Minibinder mutants against an antitoxin SocA-like Panacea domain-containing protein from Lactobacillaceae

Target sequence: MNTTYTVDQVADWYLSHEDMSPKKLQKLLYYAYAWVLTLTNEDSHHLDNRLFNNHFEAWVHGPVLPTIYRKYREYGYHSIPKQVTTPHFTDEIDDILKQVWEEYGNYTADELESITHQEKPWQEARQNVSPLDASSAPINDRTIFDYYMAQSAI

Starting binder sequence: MIEEILKFLEELKDFIKDKREEAAKLVEKMGNEEVKKFLDVLFDNIDFDLMETYKELKKEYIDN

Folding the sequences together gives this model.
Amino acid sequence: MNTTYTVDQVADWYLSHEDMSPKKLQKLLYYAYAWVLTLTNEDSHHLDNRLFNNHFEAWVHGPVLPTIYRKYREYGYHSIPKQVTTPHFTDEIDDILKQVWEEYGNYTADELESITHQEKPWQEARQNVSPLDASSAPINDRTIFDYYMAQSAI
Amino acid sequence: MIEEILKFLEELKDFIKDKREEAAKLVEKMGNEEVKKFLDVLFDNIDFDLMETYKELKKEYIDN
């Protein structure tokens, strides 16, 4: 992988599939980021390949990118309209984005939140933070890689 | 002076967390999913704006 994309390109790609709430979009972006990180790097000490350069924060309702939150906050809990344009990615990244969509795209936003709450990357960033306390704690890339590598147990 | 404002914002954050907990209990008693979604958005907006303001003031305080 020799190209880093913008988070907006990835967001537009998922939005090309259906209307979705900002909350659902955030979770899909998280899983796209997490699986690209896991599948395109060889070990957690050399994470040179990233889908985009933004860092997720461990909010009350799961992983969130503040820049995407700011962009779509006007929709509240309503759906962002489906996009008509599908950005281009390399075959490797396109395949991963499709697999993420196939695995996670049929969950509701609330189901995706629940899944992220059961996973170490979010939980680790929230240790010592009460459940409804606001936090901008970053979710650690090494923890993401190690967790999803173990989940993919080949 | 900026120091005092930063401390106030930290206290305000805790106050908002306590109110979010109280509101969550009230909404659970009501059992209304639309009200729950509204409150989640409301508190997320408040928390985001508070945290962004805190970060900006703290950066200015440290940088100056």
């Amino acid at each position: 992988m020799n190209t880093t994309y913008t988070v907006d390109q990835v967001a537009d790609w998922y939005l090309s599939h259906e209307d979705m709430s900002p909350k659902k979009l955030q979770k899909l972006l998280y899983y796209a980021y997490a699986w690209v990180l896991t599948l395109t790097n060889e070990d957690s000490h050399h994470l040179d390949n990233r889908l985009f350069n933004n860092h997720f924060e461990a909010w009350v309702h799961g992983p969130v990118l503040p820049t995407i939150y700011r962009k779509y906050r006007e929709y509240g809990y309503h759906s962002i309209p489906k996009q008509v344009t599908t950005p281009h990615f390399t075959d490797e990244i396109d395949d991963i984005l499709k697999q993420v969509w196939e695995e996670y795209g049929n969950y509701t936003a609330d189901e995706l939140e629940s899944i992220t709450h059961q996973e170490k990357p979010w939980q680790e960033a929230r240790q010592n933070v009460s459940p409804l306390d606001a936090s901008s704690a970053p979710i650690n890339d090494r923890t993401i890689f190690d967790y999803y590598m173990a989940q993919s147990a080949i | 002076m900026i120091e005092e404002i930063l401390k106030f914002l930290e206290e305000l954050k805790d106050f908002i967390k306590d109110k979010r907990e109280e509101a969550a209990k009230l909404v659970e008693k009501m059992g209304n999913e639309e009200v729950k979604k509204f409150l989640d958005v409301l508190f997320d907006n408040i928390d985001f704006d508070l945290m962004e303001t805190y970060k900006e003031l703290k950066k200015e305080y440290i940088d100056n």

All structures and changes in binding were computed predictions, not laboratory measurements.

1. The swaps Asp40Arg, Phe48Trp and Met51Asp were predicted to impair binding greatly relative to the starting binder, which remained the reference (the best design so far). Asp40 had hydrogen-bonded to target His61, Phe48 had rested against target Trp59, Pro66, Tyr69, Arg70 and Arg73, and Met51 had only grazed the target. The mutant could not be placed reliably, so its contacts offered no explanation.

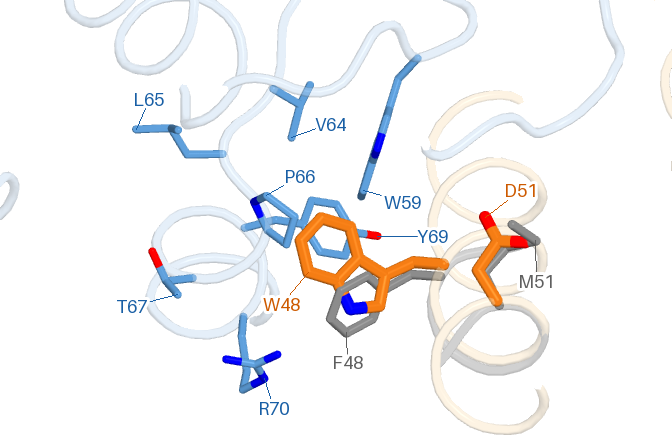
Phe48Trp and Met51Asp overlaid on the reference pose near target Trp59, Pro66, Tyr69 and Arg70, with old side chains gray, new ones orange and target residues blue. Each close-up shows one of several predicted models, with close polar atoms joined by dashes; the description keeps to bonds found in a majority of the models.

2. Glu34Asp with Asp49Glu left predicted binding essentially unchanged, and the reference was kept. The shorter Asp34 gave up a hydrogen bond to target Tyr77, while Glu49 preserved the salt bridge to target Arg73. Binder Asp40 lost its packing against target His61, and binder Asn45 its hydrogen bond to Arg73, apparently at little net cost.

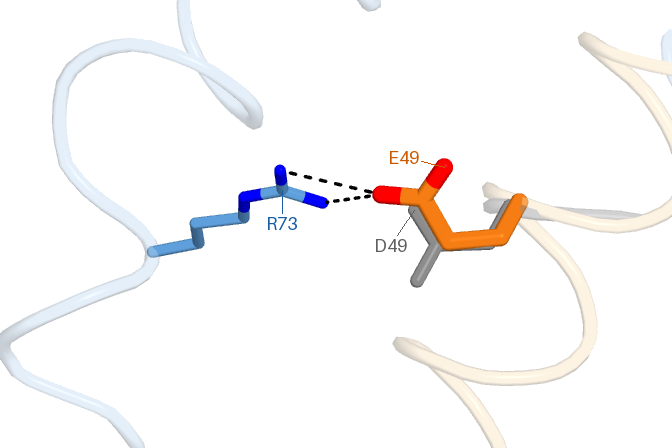
Asp49Glu beside target Arg73.

3. A mutant carrying Arg20Gln, Asp40Asn and Met51Glu was far less likely to bind, by the model. In the reference, Arg20 and Asp40 hydrogen-bonded to target His61, and Arg20 also lay against target Val60 and Leu132. Disturbing this cluster may have been costly, although no dependable bound structure emerged to confirm it.

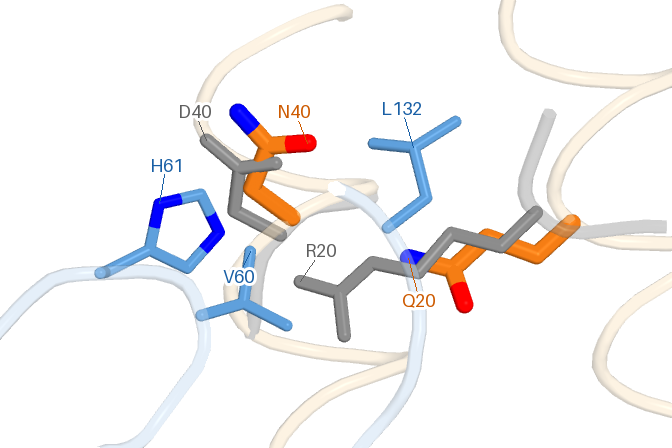
Arg20Gln and Asp40Asn with target Val60, His61 and Leu132.

4. Phe38Leu, Asp44Pro and Met51Arg were together computed to be highly unfavorable. Phe38 and Met51 had been marginal contacts, whereas Asp44 had met target Tyr69 from within the binder's second helix. Proline lacks the backbone amide hydrogen that a helix relies on and may have distorted that segment, but the mutant's position on the target was unresolved.

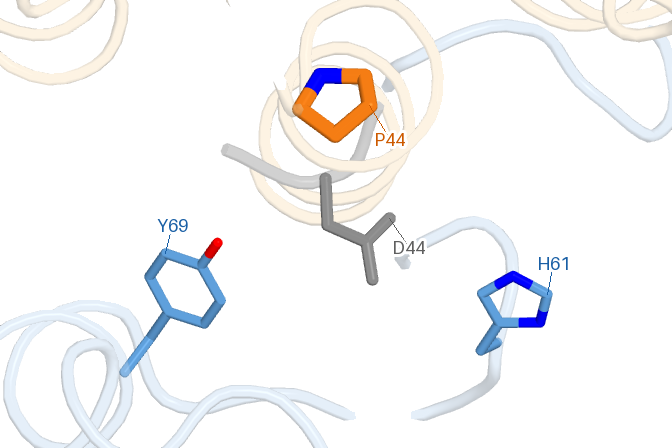
Asp44Pro overlaid on the reference pose near target His61 and Tyr69.

5. For Lys13Val, Glu34Leu and Lys55Glu, the predicted effect was strongly negative. Lys13 had formed a salt bridge with target Asp133 and a hydrogen bond to the backbone of target Ala134. Glu34 had hydrogen-bonded to target Tyr77, and Lys55 had paired with target Glu57. The new contacts were uncertain, but valine and leucine side chains cannot make such polar bonds, and Glu55 would have put acid near acid.

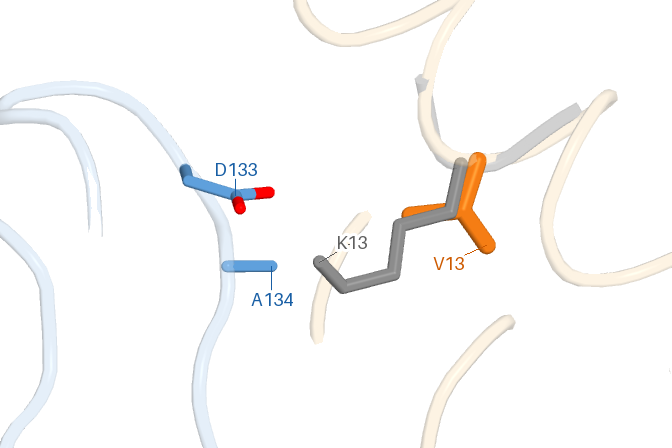
Lys13Val overlaid on the reference pose beside target Asp133 and Ala134.

6. Asp44Tyr with Lys55Arg was predicted to weaken binding sharply. Arginine retained the positive charge that had paired with target Glu57, while tyrosine put a large ring where a small acid had fitted against target Tyr69. Crowding at position 44 was therefore plausible, though the swaps were not separated and the modelled complex was unreliable.

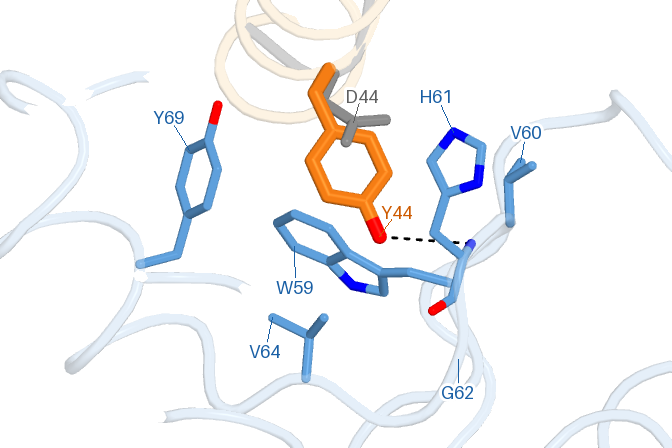
Asp44Tyr among target Trp59, Val60, His61 and Tyr69.

7. Lys17Ala and Asn45Asp had a roughly neutral predicted effect, and this mutant was not carried forward. Asp45 kept the hydrogen bonding to target Tyr69 and turned a hydrogen bond with target Arg73 into a salt bridge. Ala17 still touched target Asp133, but binder Lys13 lost its polar links to target Asp133 and Ala134. The gain and the losses may have cancelled.

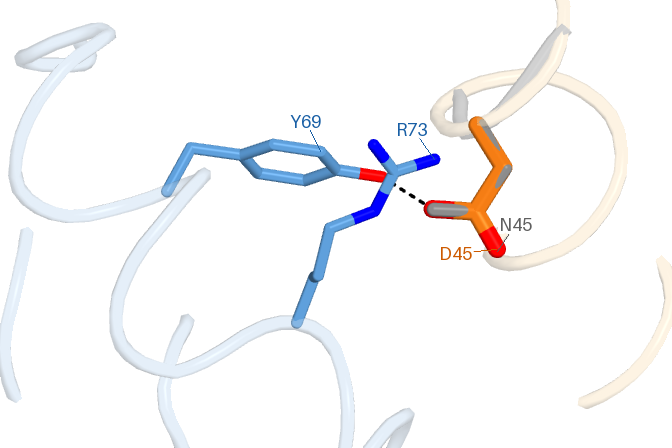
Asn45Asp with target Tyr69 and Arg73.

8. The combination of Glu33Gly, Phe48Leu and Asp49Glu was computed to be unfavorable. Leu48 still reached target Trp59, Tyr69 and Arg70, but no longer Pro66 or Arg73. Glu49 kept its salt bridge to Arg73, while binder Asn45 lost its hydrogen bond there. Gly33 removed a like charge near target Asp110, and some new packing appeared elsewhere, but the smaller side chain at 48 or glycine's tendency to loosen helices may have outweighed this.

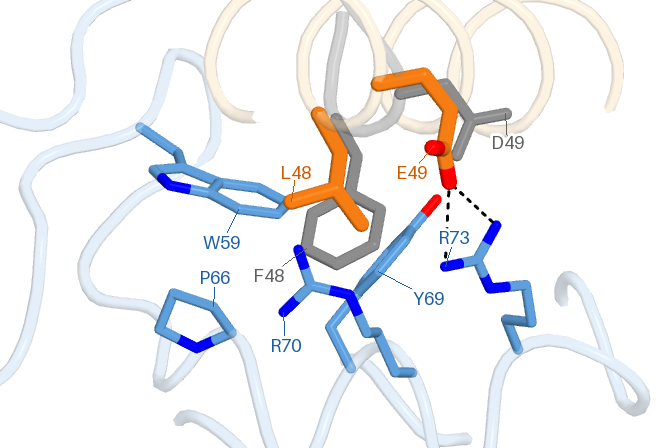
Phe48Leu and Asp49Glu with target Trp59, Pro66, Tyr69, Arg70 and Arg73.

9. Phe38Leu with Phe48Trp was predicted to impair binding. Leu38 settled against target Tyr77, and Trp48 covered much the same patch as phenylalanine, except for target Arg73. However, binder Asp44, Asn45 and Glu52 respectively lost packing on target Tyr69, a hydrogen bond to target Arg73 and a salt bridge to target Arg70. The bulkier indole may have displaced its neighbors.

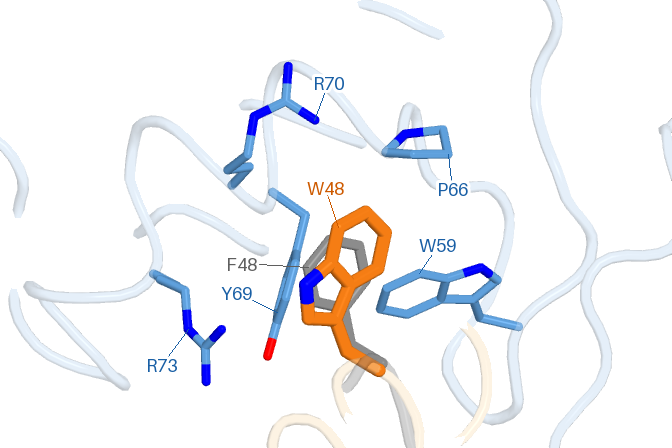
Phe48Trp with target Trp59, Pro66, Tyr69, Arg70 and Arg73.

10. With Arg20Tyr, Asp40Met and Val41Glu, the binder was much less likely to bind, by the model. The swaps replaced the side chains that had hydrogen-bonded to target His61 and put a charge where Val41 had nestled against target Gly76 and Tyr77. Either could have mattered, and the mutant gave no trustworthy arrangement from which to decide.

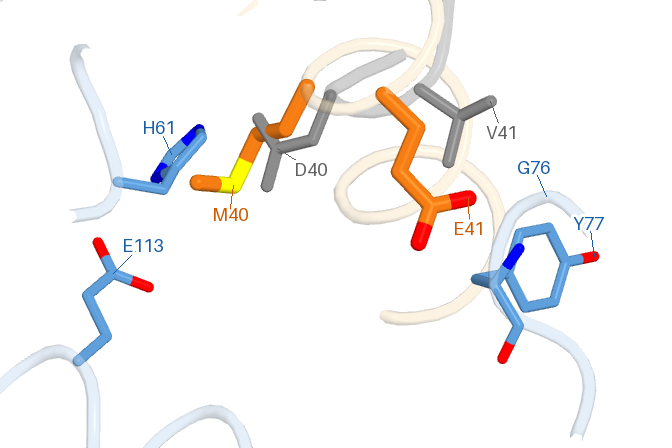
Val41Glu and Asp40Met overlaid on the reference pose near target His61, Gly76 and Tyr77.

11. Lys17Leu, Glu52Gln and Lys55Ser had a large negative predicted effect. Lys17 had leaned on target Asp133, while Glu52 and Lys55 had formed salt bridges with target Arg70 and Glu57, respectively. Neutral replacements presumably eroded this charge matching, though their own contacts could not be established.

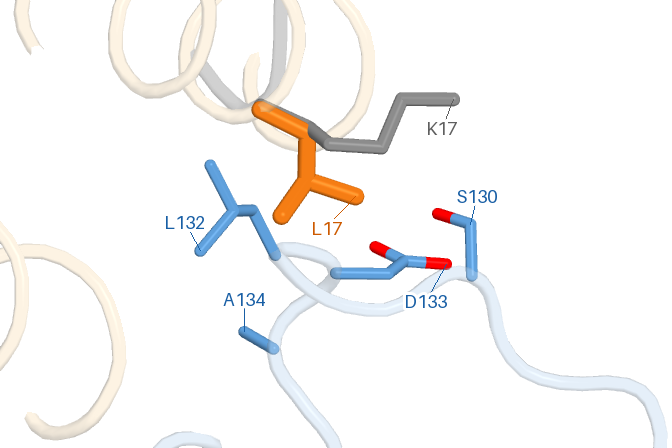
Lys17Leu overlaid on the reference pose near target Ser130, Leu132, Asp133 and Ala134.

12. Lys13Asp, Glu34Arg and Val41Ile were predicted to weaken binding severely. Asp13 reversed the charge facing target Asp133, Arg34 replaced a hydrogen-bond partner of target Tyr77, and Ile41 added bulk where valine had met target Gly76 and Tyr77. Repulsion at position 13 was a reasonable suspect, but without a settled complex it remained a guess.

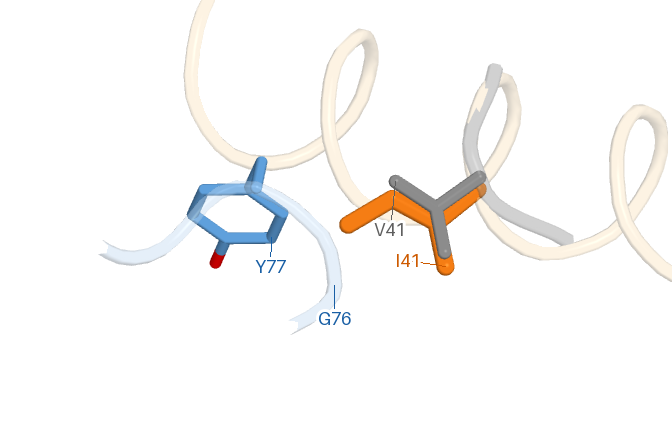
Val41Ile overlaid on the reference pose beside target Gly76 and Tyr77.

13. The mutant with Lys17His, Glu21Asp and Lys37Asn was less likely to bind, by the model. The original side chains had lain against target Asp133, Leu132 and Tyr77, respectively. Each replacement was shorter, so lost reach was a possible cause, although the mutant's placement was too uncertain to show it.

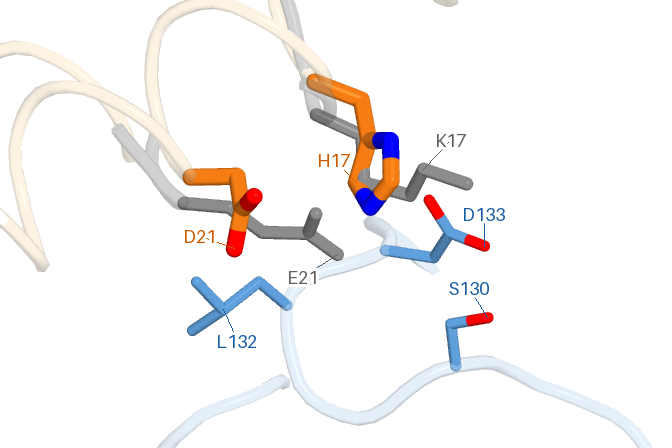
Lys17His and Glu21Asp with target Ser130, Leu132 and Asp133.

14. For Lys17Glu, Phe38Met and Glu52Gln, the predicted effect was negative. Glu17 introduced an acid at a position next to target Asp133, and Gln52 removed the charge that had paired with target Arg70. Phe38 had only brushed target Tyr77. Poorer electrostatics would fit the result, but no clear binding mode was found.

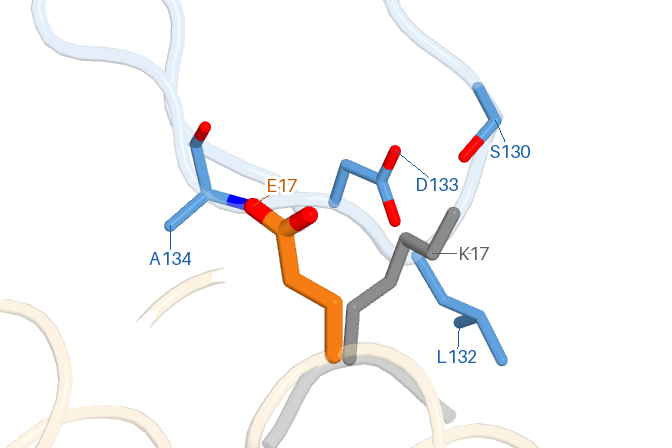
Lys17Glu near target Ser130, Leu132, Asp133 and Ala134.

15. Met30Phe, Phe38Glu and Asn45Phe made no appreciable difference to predicted binding, so the starting binder stayed the reference. Phe45 traded side-chain hydrogen bonds for packing against target Tyr69 and Arg73, keeping the backbone hydrogen bond to Tyr69. Glu38 touched and hydrogen-bonded to target Tyr77, binder Met51 gained packing on target Ala134, and Phe30 made no lasting contact. The new interactions may have offset those lost.

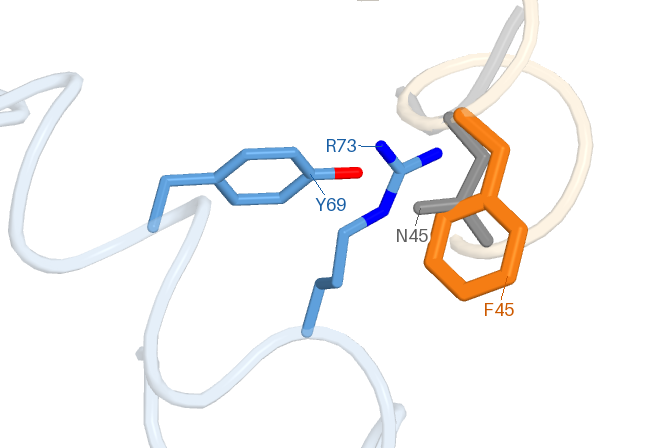
Asn45Phe with target Tyr69 and Arg73.

16. Glu10Gln with Asn45Asp was predicted to improve binding, and this mutant became the reference. Asp45 again formed a salt bridge with target Arg73 while keeping its hydrogen bonding to target Tyr69, and binder Phe38 now rested on target Tyr77. Unlike in mutant 7, binder Lys13 kept its polar links, which may have let the new charge pair pay off. Position 10 had no persistent target contact before or after, but an indirect contribution could not be excluded.

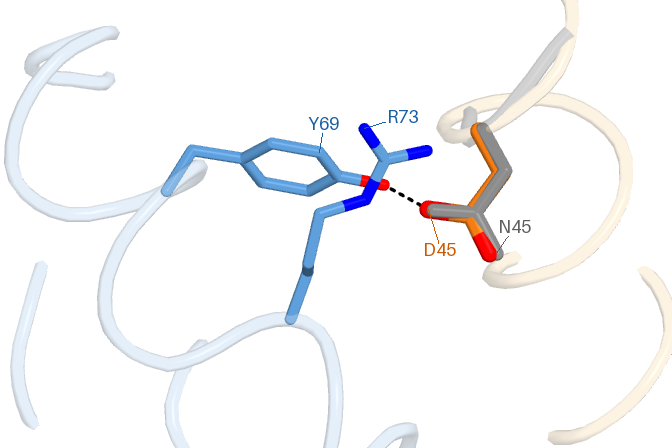
Asn45Asp beside target Tyr69 and Arg73.

17. Lys13Gln, Phe38His and Met51Lys were computed to be unfavorable against the new reference and were not kept. Gln13 let go of target Asp133 and Ala134, Lys51 exchanged packing on target Ser135 and Ser136 for a hydrogen bond to the Ser135 backbone, and binder Phe48 lost contact with target Arg73. His38 added a hydrogen bond to target Tyr77 and binder Lys17 took over the salt bridge to Asp133, but these apparently did not compensate.

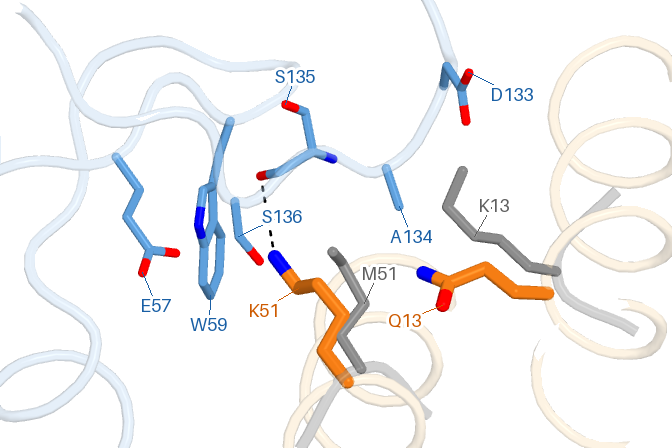
Met51Lys and Lys13Gln with target Asp133, Ala134, Ser135 and Ser136.

18. Arg20Phe with Glu34Ile was predicted to impair binding greatly, leaving the reference unchanged. Arg20 had combined packing on target Val60 and Leu132 with a hydrogen bond to target His61, which phenylalanine cannot supply. Because mutant 2 had tolerated losing the bond between Glu34 and target Tyr77, position 20 seemed the likelier cause, though no credible complex was available to check.

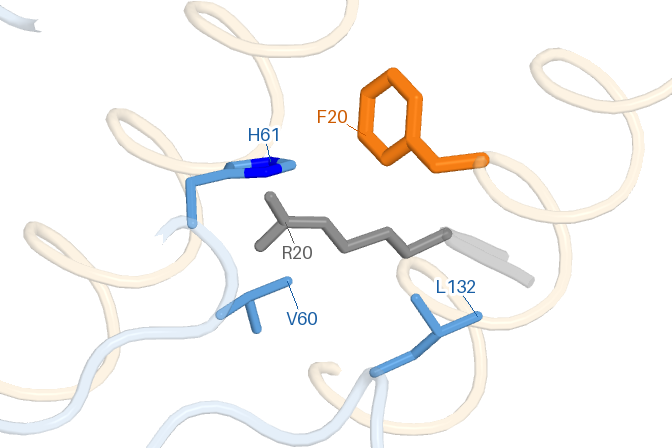
Arg20Phe with target Val60, His61 and Leu132.

19. Lys36Arg, Ile46Leu and Met51Leu were predicted to strengthen binding greatly, and all were carried forward. Whereas Lys36 had made no stable contact, Arg36 formed a salt bridge with target Asp110, despite the nearby positive charge of target Lys23. Leu51 sat against target Ala134 and Ser135 instead of Ser135 and Ser136, and binder Asp44 gained packing on target Trp59. Position 46 remained without a regular target partner. The new charge pair and altered packing were plausible causes, but no swap was tested alone.

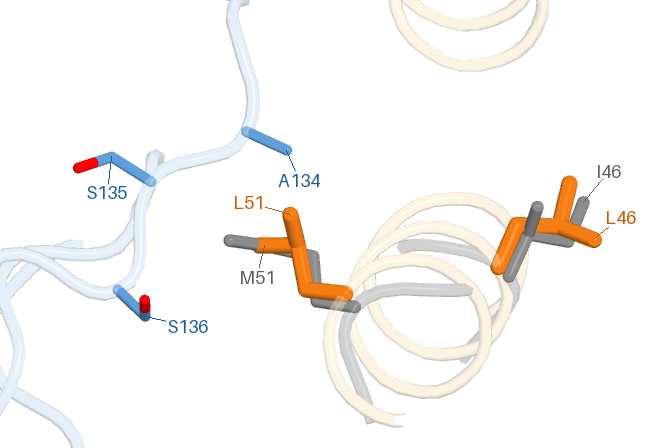
Met51Leu and Ile46Leu, shown with target Ala134, Ser135 and Ser136.

Mutant 19 was the best design overall and, by the model, far more likely to bind than the starting binder. It carried Glu10Gln, Lys36Arg, Asn45Asp, Ile46Leu and Met51Leu, and its interface was predicted with confidence.

Final binder sequence: MIEEILKFLQELKDFIKDKREEAAKLVEKMGNEEVRKFLDVLFDDLDFDLLETYKELKKEYIDN

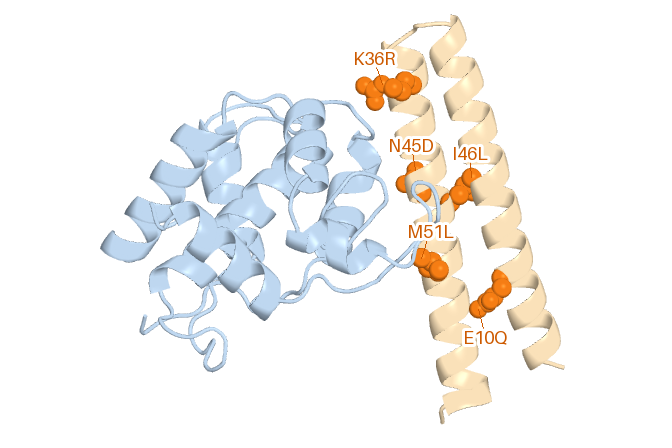
The final complex, with the target pale blue, the binder pale orange and side chains that differ from the start as orange spheres.

The predictions favored a second helix that combined close packing with charges matched to the target. Binder Phe48 covered target Trp59, Pro66, Tyr69 and Arg70, and mutants with leucine or tryptophan there fared worse. Around it, binder Asp45 and Asp49 paired with target Arg73, and binder Glu52 with target Arg70, although glutamate at 49 and phenylalanine at 45 appeared tolerable. The best design also had a compact Val41 against target Gly76 and Tyr77, a small Asp44 against target Trp59 and Tyr69, Arg36 reaching target Asp110, and a nonpolar Leu51 on target Ala134 and Ser135.

On the first helix, the predictions favored long, positively charged side chains facing the target's loops. Binder Lys13 held target Asp133 and Ala134, while binder Arg20 spanned target Val60, His61 and Leu132, with Asp40 of the binder's second helix also touching His61.

The disfavored mutants suggested avoiding replacement of binder Lys13, Arg20 or Asp40, proline or a bulky ring at 44, a larger or charged residue at 41, any charge at 51, and loss of the acid at 52. Every mutant combined swaps, so these preferences for individual positions remained inferences from predicted binding.